# Reshaping an antibody Fv against a Streptomyces DUF7739 protein

A tyrosine on a helix of the target, a DUF7739 domain-containing protein from Streptomyces, lay among several heavy-chain residues of the starting antibody Fv.

Target sequence: MGWSISHGGTCHGYSYSGVDELVHRCSGILTRRDLDRVKKVMRPGSGDAFKVKPKQAREVGEALVLAAGYLPPEWGDMARQIGQSALRAASANEPWMWS

Starting design: VH: QVQLVQSGAEVKKPGASVKVSCKASGYDDDSYAVSWVRQAPGQGLEWMGVILGGGSPQYAQKLQGRVTMTTDTSTSTAYMELRSLRSDDTAVYYCARPLSPNNYVWGQGTTVTVSS VL: DIQMTQSPSSLSASVGDRVTITCRASEDISSSVSWYQQKPGKAPKLLIYAADISLTGVPSRFSGSGSGTDFTLTISSLQPEDFATYYCQQNYYGATFGQGTKLEIK

Predicted structure:
Amino acid sequence: MGWSISHGGTCHGYSYSGVDELVHRCSGILTRRDLDRVKKVMRPGSGDAFKVKPKQAREVGEALVLAAGYLPPEWGDMARQIGQSALRAASANEPWMWS
Amino acid sequence: QVQLVQSGAEVKKPGASVKVSCKASGYDDDSYAVSWVRQAPGQGLEWMGVILGGGSPQYAQKLQGRVTMTTDTSTSTAYMELRSLRSDDTAVYYCARPLSPNNYVWGQGTTVTVSS
Amino acid sequence: DIQMTQSPSSLSASVGDRVTITCRASEDISSSVSWYQQKPGKAPKLLIYAADISLTGVPSRFSGSGSGTDFTLTISSLQPEDFATYYCQQNYYGATFGQGTKLEIK
Repeated sequence: MGWSISHGGTCHGYSYSGVDELVHRCSGILTRRDLDRVKKVMRPGSGDAFKVKPKQAREVGEALVLAAGYLPPEWGDMARQIGQSALRAASANEPWMWS
Repeated sequence: QVQLVQSGAEVKKPGASVKVSCKASGYDDDSYAVSWVRQAPGQGLEWMGVILGGGSPQYAQKLQGRVTMTTDTSTSTAYMELRSLRSDDTAVYYCARPLSPNNYVWGQGTTVTVSS
Repeated sequence: DIQMTQSPSSLSASVGDRVTITCRASEDISSSVSWYQQKPGKAPKLLIYAADISLTGVPSRFSGSGSGTDFTLTISSLQPEDFATYYCQQNYYGATFGQGTKLEIK
């Protein structure tokens, strides 16, 4: 079971446990403020689908791209893929989708 | 304003050790990663390693075994110790920390001279 | 460690010229490249991260491009204040730098 993260028809799938582990690994890297922003989206408290507005997507995307450079490659790749998806949605001024 | 202030210049003999400090001011949080970079006279930038907020370091392969990076959260200070110094360790040593996801603050640099 | 091979090592150009500096990574690093400007006696200054995202305040004449292993910094119309050494840096794993490009303005 997992998340489908998408913008404009492009989507990526991740397990719930994988997303949760990524958030955990960001805790040694990000400021508390940025980690809280990431948690609000990536630990939403339910499996229900939701949308992220462009401004929030930009904040999360930038935080994940920063974190990616300090993670082992496999986790860095995941952070970067998710973060760039968020940044693409933000740049297009379109919602970033989690389902 | 976030600032990184490094310890003063050092002159050392081959075989000695040096410990450079990097104190942050204006940060409210010590969870940021701290990177260390050096630059020998007339040479390019050389990444030495990074220490994460949880205390886990990653060192450049070339320096494994000779470098130790640590933090003291109570004083918002990061440390880099380089042991068994050689003349080719003569360089300016910089610390760098993220101010935000896409902006970094650099320390002023610490000149370490290793000479016989 | 991931190696970054930067070229050219130096170049001379005139005000108004378009200049291009390249970096090649030893393995696929996605878009995990930053570009720095360093002036003598100063700490490096970040210009571009994630291959093509410019920091606020960086003049629009600076642009980055590339993905995978081949990356480019372009200055579209060289200005006198652009005299500096430029470095690429990978931050895919670790943070290794290219050898640098010294840009001299005639």

All structures and binding effects described here came from computational prediction, not from laboratory measurement. Binder residues are marked HC (heavy chain) or LC (light chain), and numbering is sequential along each chain rather than by an antibody scheme.

At the start, HC Ala33, Val50 and Leu52 packed against target Tyr70, and HC Tyr104 hydrogen-bonded to it. CDR-H3 also covered target Glu62 and Leu66, while the light chain reached target Pro73, Asp77 and Arg80. Each mutant was built on, and compared with, the best design so far, called the incumbent.

## HC Val50 to Glu

Introducing Glu in place of HC Val50 was predicted to lower binding sharply. This CDR-H2 valine had rested against target Tyr70, whereas the mutant could not be placed reliably on the target. Burying a carboxylate beside an aromatic ring probably cost too much in lost hydration.

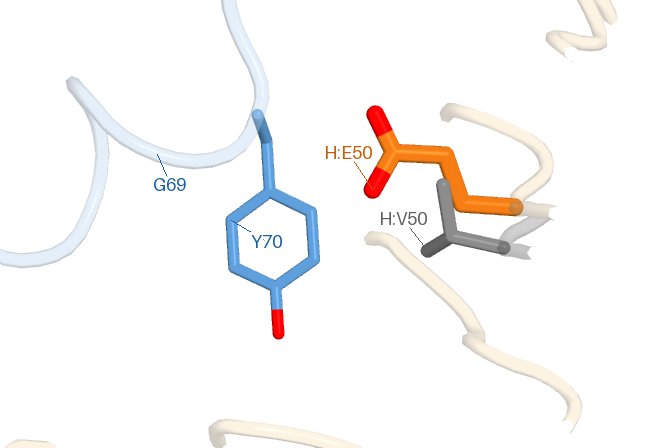
HC Val50 to Glu beside target Gly69 and Tyr70, with the old side chain gray, the new one orange and target residues blue. These views use one predicted model apiece and draw its polar contacts as dashes; the text goes by what most predictions agree on, which may be fewer bonds.

## HC Val50 to Pro, HC Ser100 to Val and LC Tyr93 to His

The computed result for HC Val50 to Pro, HC Ser100 to Val and LC Tyr93 to His was weaker binding. HC Pro50 still met target Tyr70. In CDR-H3, where serine had grazed target Leu66, HC Val100 packed against target Asp34, Glu62 and Ala63, its backbone hydrogen-bonding to Asp34.

Hydrogen bonds also appeared elsewhere, but LC His93 only brushed target Pro73, and packing was lost between LC Tyr92 and target Asp77 and between HC Pro101 and target Leu66. These losses may have outweighed the gains.

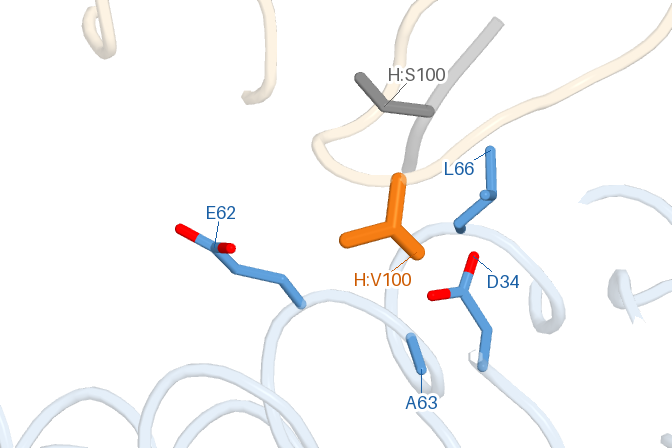
HC Ser100 to Val with target Asp34, Glu62, Ala63 and Leu66.

## HC Asp29 to Ala, HC Gly54 to Leu and LC Tyr92 to Phe

With HC Asp29 to Ala, HC Gly54 to Leu and LC Tyr92 to Phe, the modelled binder held the target less firmly. Its placement was uncertain, so new contacts could not be read. The substitutions removed the groups that had hydrogen-bonded HC Asp29 to the target Arg32 backbone and LC Tyr92 to target Asp77, and added bulk near target Gly28. Any of these could have contributed.

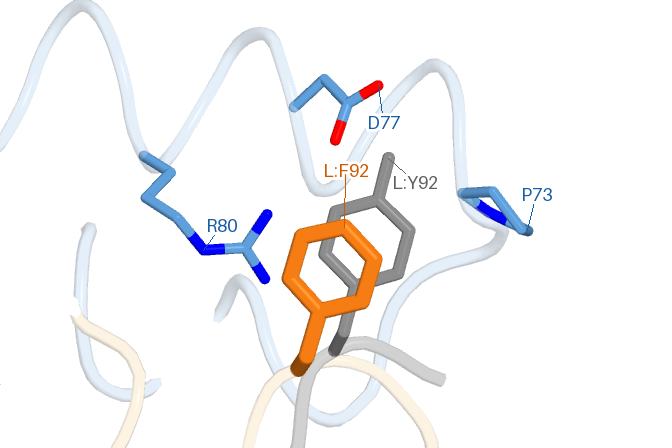
LC Tyr92 to Phe with target Pro73, Asp77 and Arg80.

## HC Ser35 to Tyr

For HC Ser35 to Tyr, the model indicated severely impaired binding. The small CDR-H1 serine had lain just within reach of target Tyr70, and no dependable complex emerged after its replacement. There was probably no room for another ring.

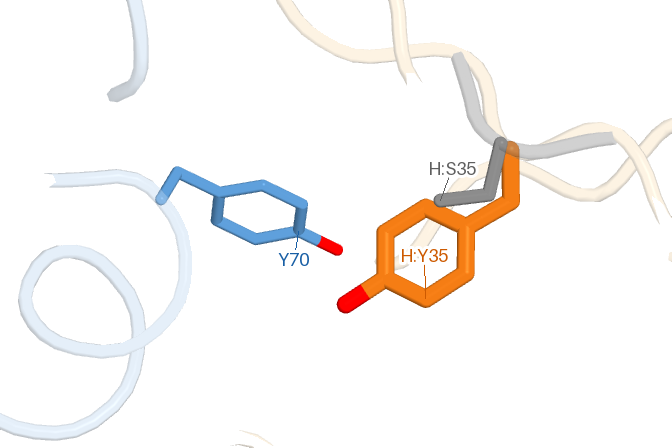
HC Ser35 to Tyr, laid onto the incumbent's pose, beside target Tyr70.

## HC Tyr104 to Arg

When Arg was introduced in place of HC Tyr104, predicted binding improved. This CDR-H3 position gave up its hydrogen bond to target Tyr70 and lay against target Leu66 instead. Arginine has a long hydrocarbon stem, which may have covered the leucine while its charged tip stayed hydrated. This mutant replaced the starting design as the incumbent.

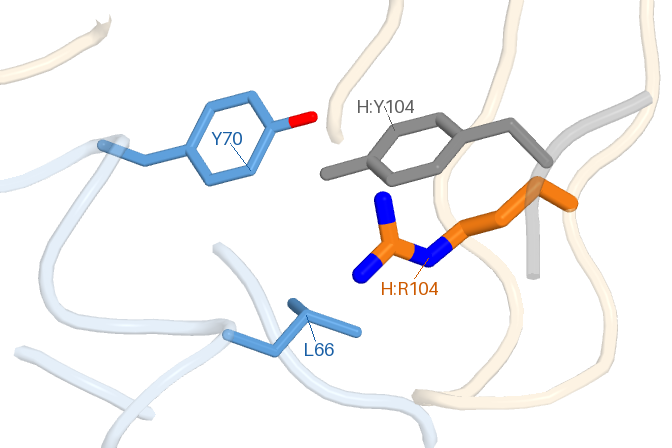
HC Tyr104 to Arg with target Leu66 and Tyr70.

## LC Ser31 to Gln

Once LC Ser31 was changed to Gln, the binder was expected to bind worse. Both residues hydrogen-bonded from CDR-L1 to target Gln84, so the contacts did not explain the decline.

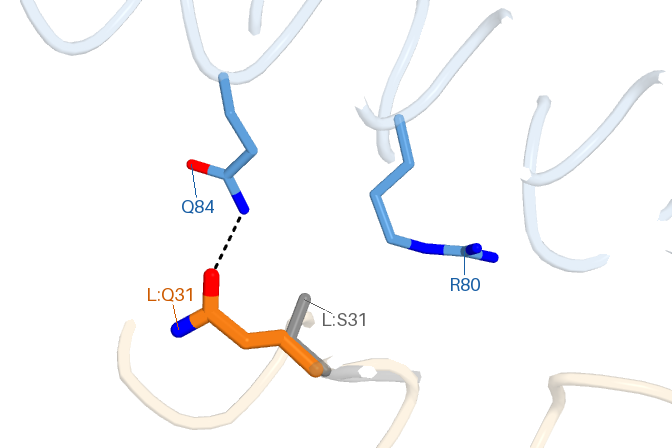
LC Ser31 to Gln with target Arg80 and Gln84.

## HC Leu52 to Ile, HC Ser100 to Glu and LC Tyr49 to Arg

Introducing HC Leu52 to Ile, HC Ser100 to Glu and LC Tyr49 to Arg greatly lowered predicted binding and left the binder's position unresolved. HC Leu52 had contacted target Tyr70, and the framework residue LC Tyr49 had covered target Val65. Disturbing this packing could have hurt, as could placing a glutamate near target Asp34, but the effects were inseparable.

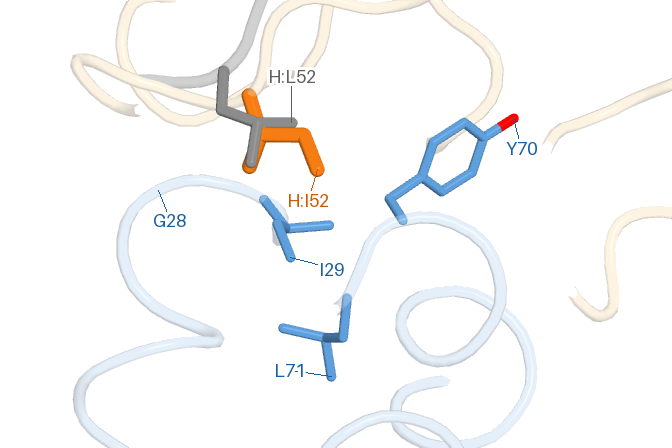
HC Leu52 to Ile with target Gly28, Ile29, Tyr70 and Leu71.

## LC Asn91 to Gly

Computation gave much weaker binding for LC Asn91 to Gly. The CDR-L3 asparagine had sat against target Gly69, and the mutant yielded no trustworthy arrangement. A glycine in a target helix lets a partner approach closely, so deleting the side chain opposite it may have left a gap or loosened the binder's loop.

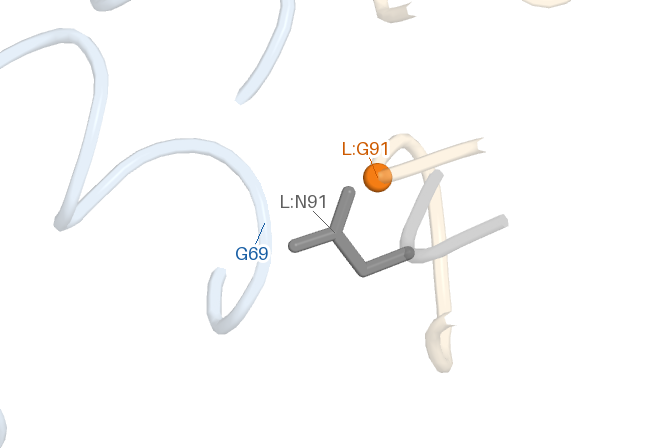
LC Asn91 to Gly opposite target Gly69.

## LC Tyr92 to Lys

With LC Tyr92 to Lys, the binder was predicted to hold the target far less firmly. Tyrosine had spanned target Pro73, Asp77 and Arg80 and hydrogen-bonded to Asp77. Lysine merely skimmed Pro73 and Asp77, and HC Arg104 lost its packing against target Leu66. A charge complementary to the aspartate was apparently no substitute for a broad ring bearing a hydroxyl.

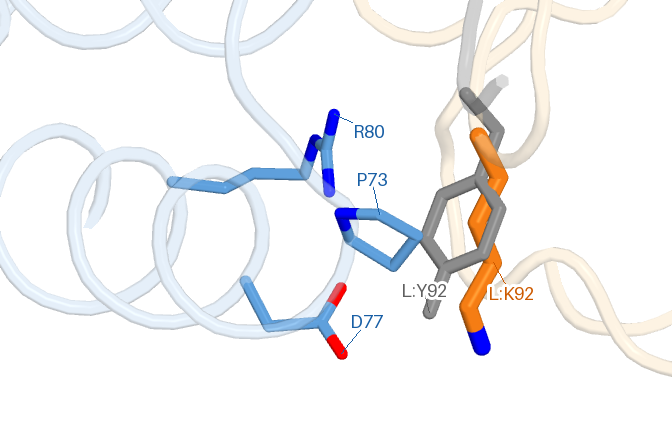
LC Tyr92 to Lys with target Pro73, Asp77 and Arg80.

## HC Tyr32 to Pro

For HC Tyr32 to Pro, the model indicated improved binding. In the incumbent, this CDR-H1 tyrosine had only glancing contact with target Gly28, whereas proline settled against both Gly28 and Ile29. Nearby, HC Asp29 gained packing against target Thr31 and a hydrogen bond to the target Arg33 backbone. Proline restricts backbone motion and may have held the loop in a better-fitting shape. The substitution was carried forward alongside HC Arg104.

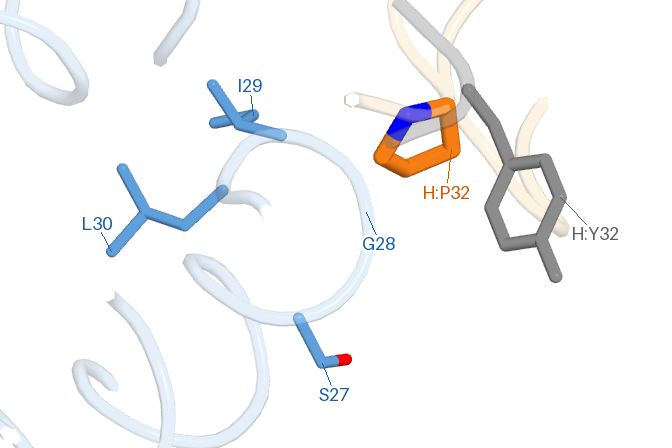
HC Tyr32 to Pro with target Ser27, Gly28, Ile29 and Leu30.

## HC Leu52 to Pro, HC Ser100 to Gln and LC Tyr49 to Gly

When HC Leu52 to Pro, HC Ser100 to Gln and LC Tyr49 to Gly were introduced, computed binding weakened drastically, and no convincing complex formed. HC Leu52 had packed against target Ile29 and Tyr70, and LC Tyr49 against target Val65, while HC Ser100 had made little contact. Shrinking the two packing residues was a plausible cause, although neither change was tested alone.

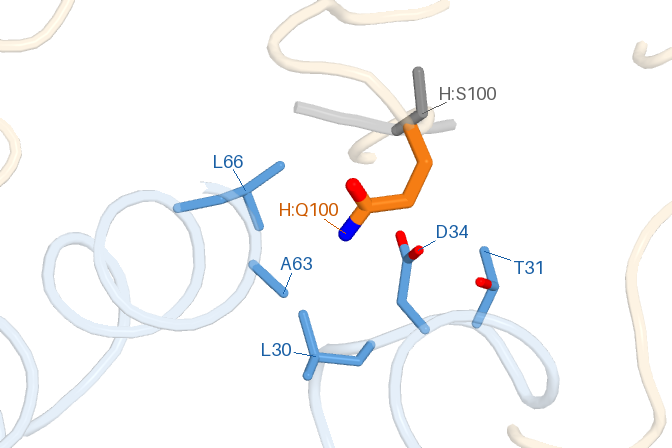
HC Ser100 to Gln, laid onto the incumbent's pose, with target Leu30, Thr31, Asp34, Ala63 and Leu66.

## LC Ser31 to Asp

Once LC Ser31 was changed to Asp, the binder was expected to bind about equally well. Serine had only brushed target Arg80 and Gln84 in this incumbent, whereas aspartate formed a salt bridge with the former and a hydrogen bond with the latter. Such bonds compete with water, which may have cancelled the benefit. The incumbent kept its serine.

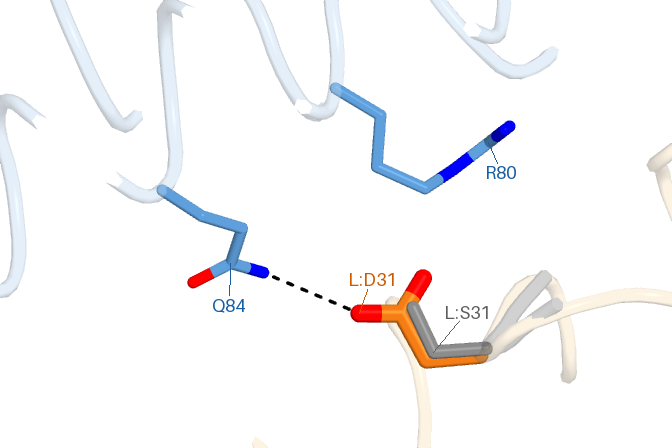
LC Ser31 to Asp with target Arg80 and Gln84.

## HC Asp29 to Glu, HC Pro32 to Ala and HC Leu99 to Phe

Introducing HC Asp29 to Glu, HC Pro32 to Ala and HC Leu99 to Phe lowered predicted binding steeply. Where leucine had hardly reached the target, HC Phe99 packed against target Ile29, Leu30, Leu66, Ala67 and Tyr70. However, the binder shifted, and HC Ala33 and Leu52 lost their packing against target Tyr70.

HC Glu29 also lacked the aspartate's hydrogen bonds to the target Arg32 and Arg33 backbone and its salt bridge with Arg33, while HC Ala32 met target Thr31 instead of Gly28 and Ile29. The new contacts apparently could not repay those displaced.

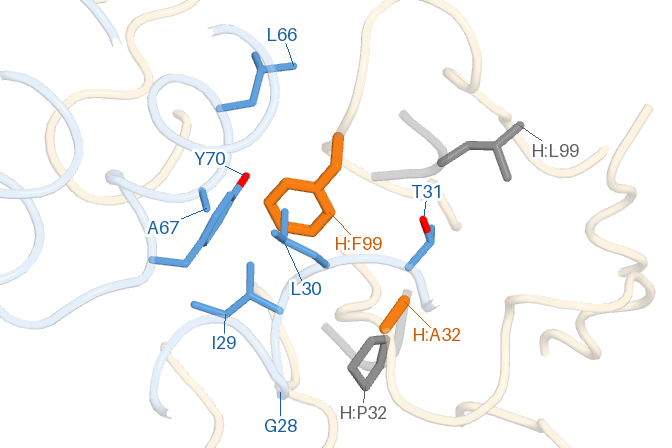
HC Pro32 to Ala and HC Leu99 to Phe with target Gly28 through Thr31, Leu66, Ala67 and Tyr70.

## HC Leu52 to Val

Weaker binding was computed for HC Leu52 to Val. Valine still reached target Ile29 and Tyr70 from CDR-H2, but HC Pro101 lost its packing against target Leu66. The shorter side chain may have subtly altered how the heavy chain sat.

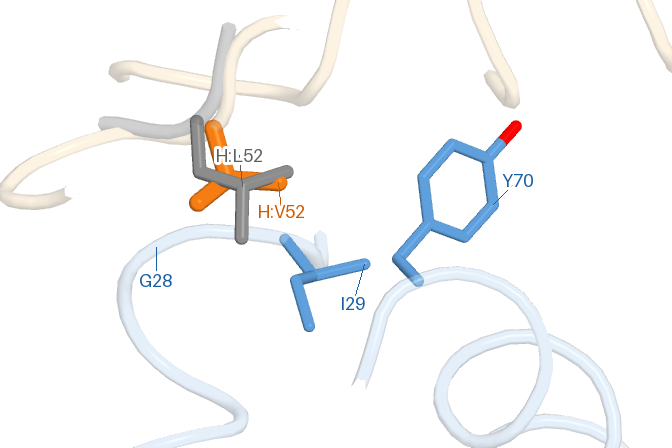
HC Leu52 to Val with target Gly28, Ile29 and Tyr70.

## HC Leu99 to Ala, HC Pro101 to Val and HC Asn102 to Lys

With HC Leu99 to Ala, HC Pro101 to Val and HC Asn102 to Lys, the modelled binder held the target more firmly. HC Ala99, like the leucine, made little contact. HC Val101 kept proline's packing against target Glu62 and Leu66 and added Asp34 and Ala63. Its backbone also hydrogen-bonded to target Asp34, plausibly through the amide hydrogen that proline lacks.

HC Lys102 turned a hydrogen bond with target Glu62 into a salt bridge, and LC Tyr49 gained contacts with the target Glu62 backbone and Leu66. The three CDR-H3 substitutions shared the credit and were all kept.

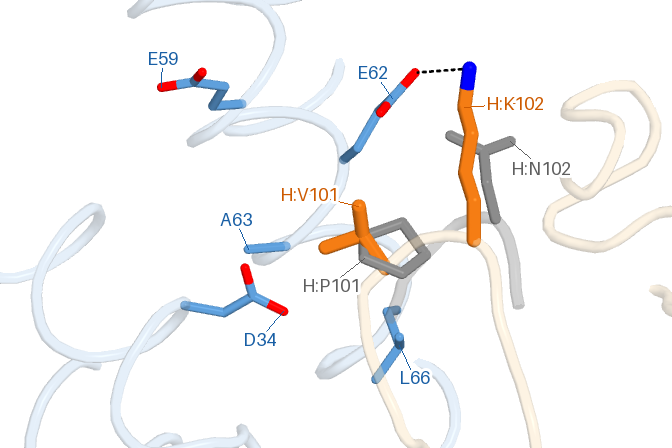
HC Pro101 to Val and HC Asn102 to Lys with target Asp34, Glu59, Glu62, Ala63 and Leu66.

## The resulting design

This last mutant was the overall best, with far better predicted binding than the start. It carried HC Tyr32 to Pro, Leu99 to Ala, Pro101 to Val, Asn102 to Lys and Tyr104 to Arg, with the light chain unchanged.

Final sequence: VH: QVQLVQSGAEVKKPGASVKVSCKASGYDDDSPAVSWVRQAPGQGLEWMGVILGGGSPQYAQKLQGRVTMTTDTSTSTAYMELRSLRSDDTAVYYCARPASVKNRVWGQGTTVTVSS VL: DIQMTQSPSSLSASVGDRVTITCRASEDISSSVSWYQQKPGKAPKLLIYAADISLTGVPSRFSGSGSGTDFTLTISSLQPEDFATYYCQQNYYGATFGQGTKLEIK

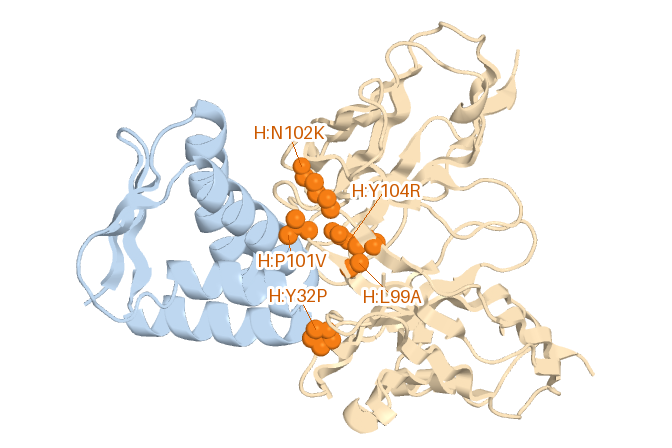
The whole final complex, with the target pale blue, the binder pale orange and side chains that differ from the start as orange spheres.

## What this target wanted from a binder

The predictions favored nonpolar packing around target Tyr70, supplied by HC Ala33, Val50, Leu52 and Pro98. Along target Gly28 through Arg33, they favored a compact proline at HC 32, accompanied by the hydrogen bonds of HC Asp29. In CDR-H3, they preferred arginine at HC 104 against target Leu66 and, as a set, a small HC Ala99, a nonpolar HC Val101 and a positive HC Lys102 near target Asp34 and Glu62. On the light chain, they favored keeping LC Asn91 against target Gly69 and the aromatic LC Tyr92 across target Pro73, Asp77 and Arg80.

They argued against a negative charge at HC 50, a bulky ring at HC 35, shortening HC Leu52, or stripping the CDR-L3 packing. Neither replacement at LC 31 helped, and added contacts were not enough when established packing was lost.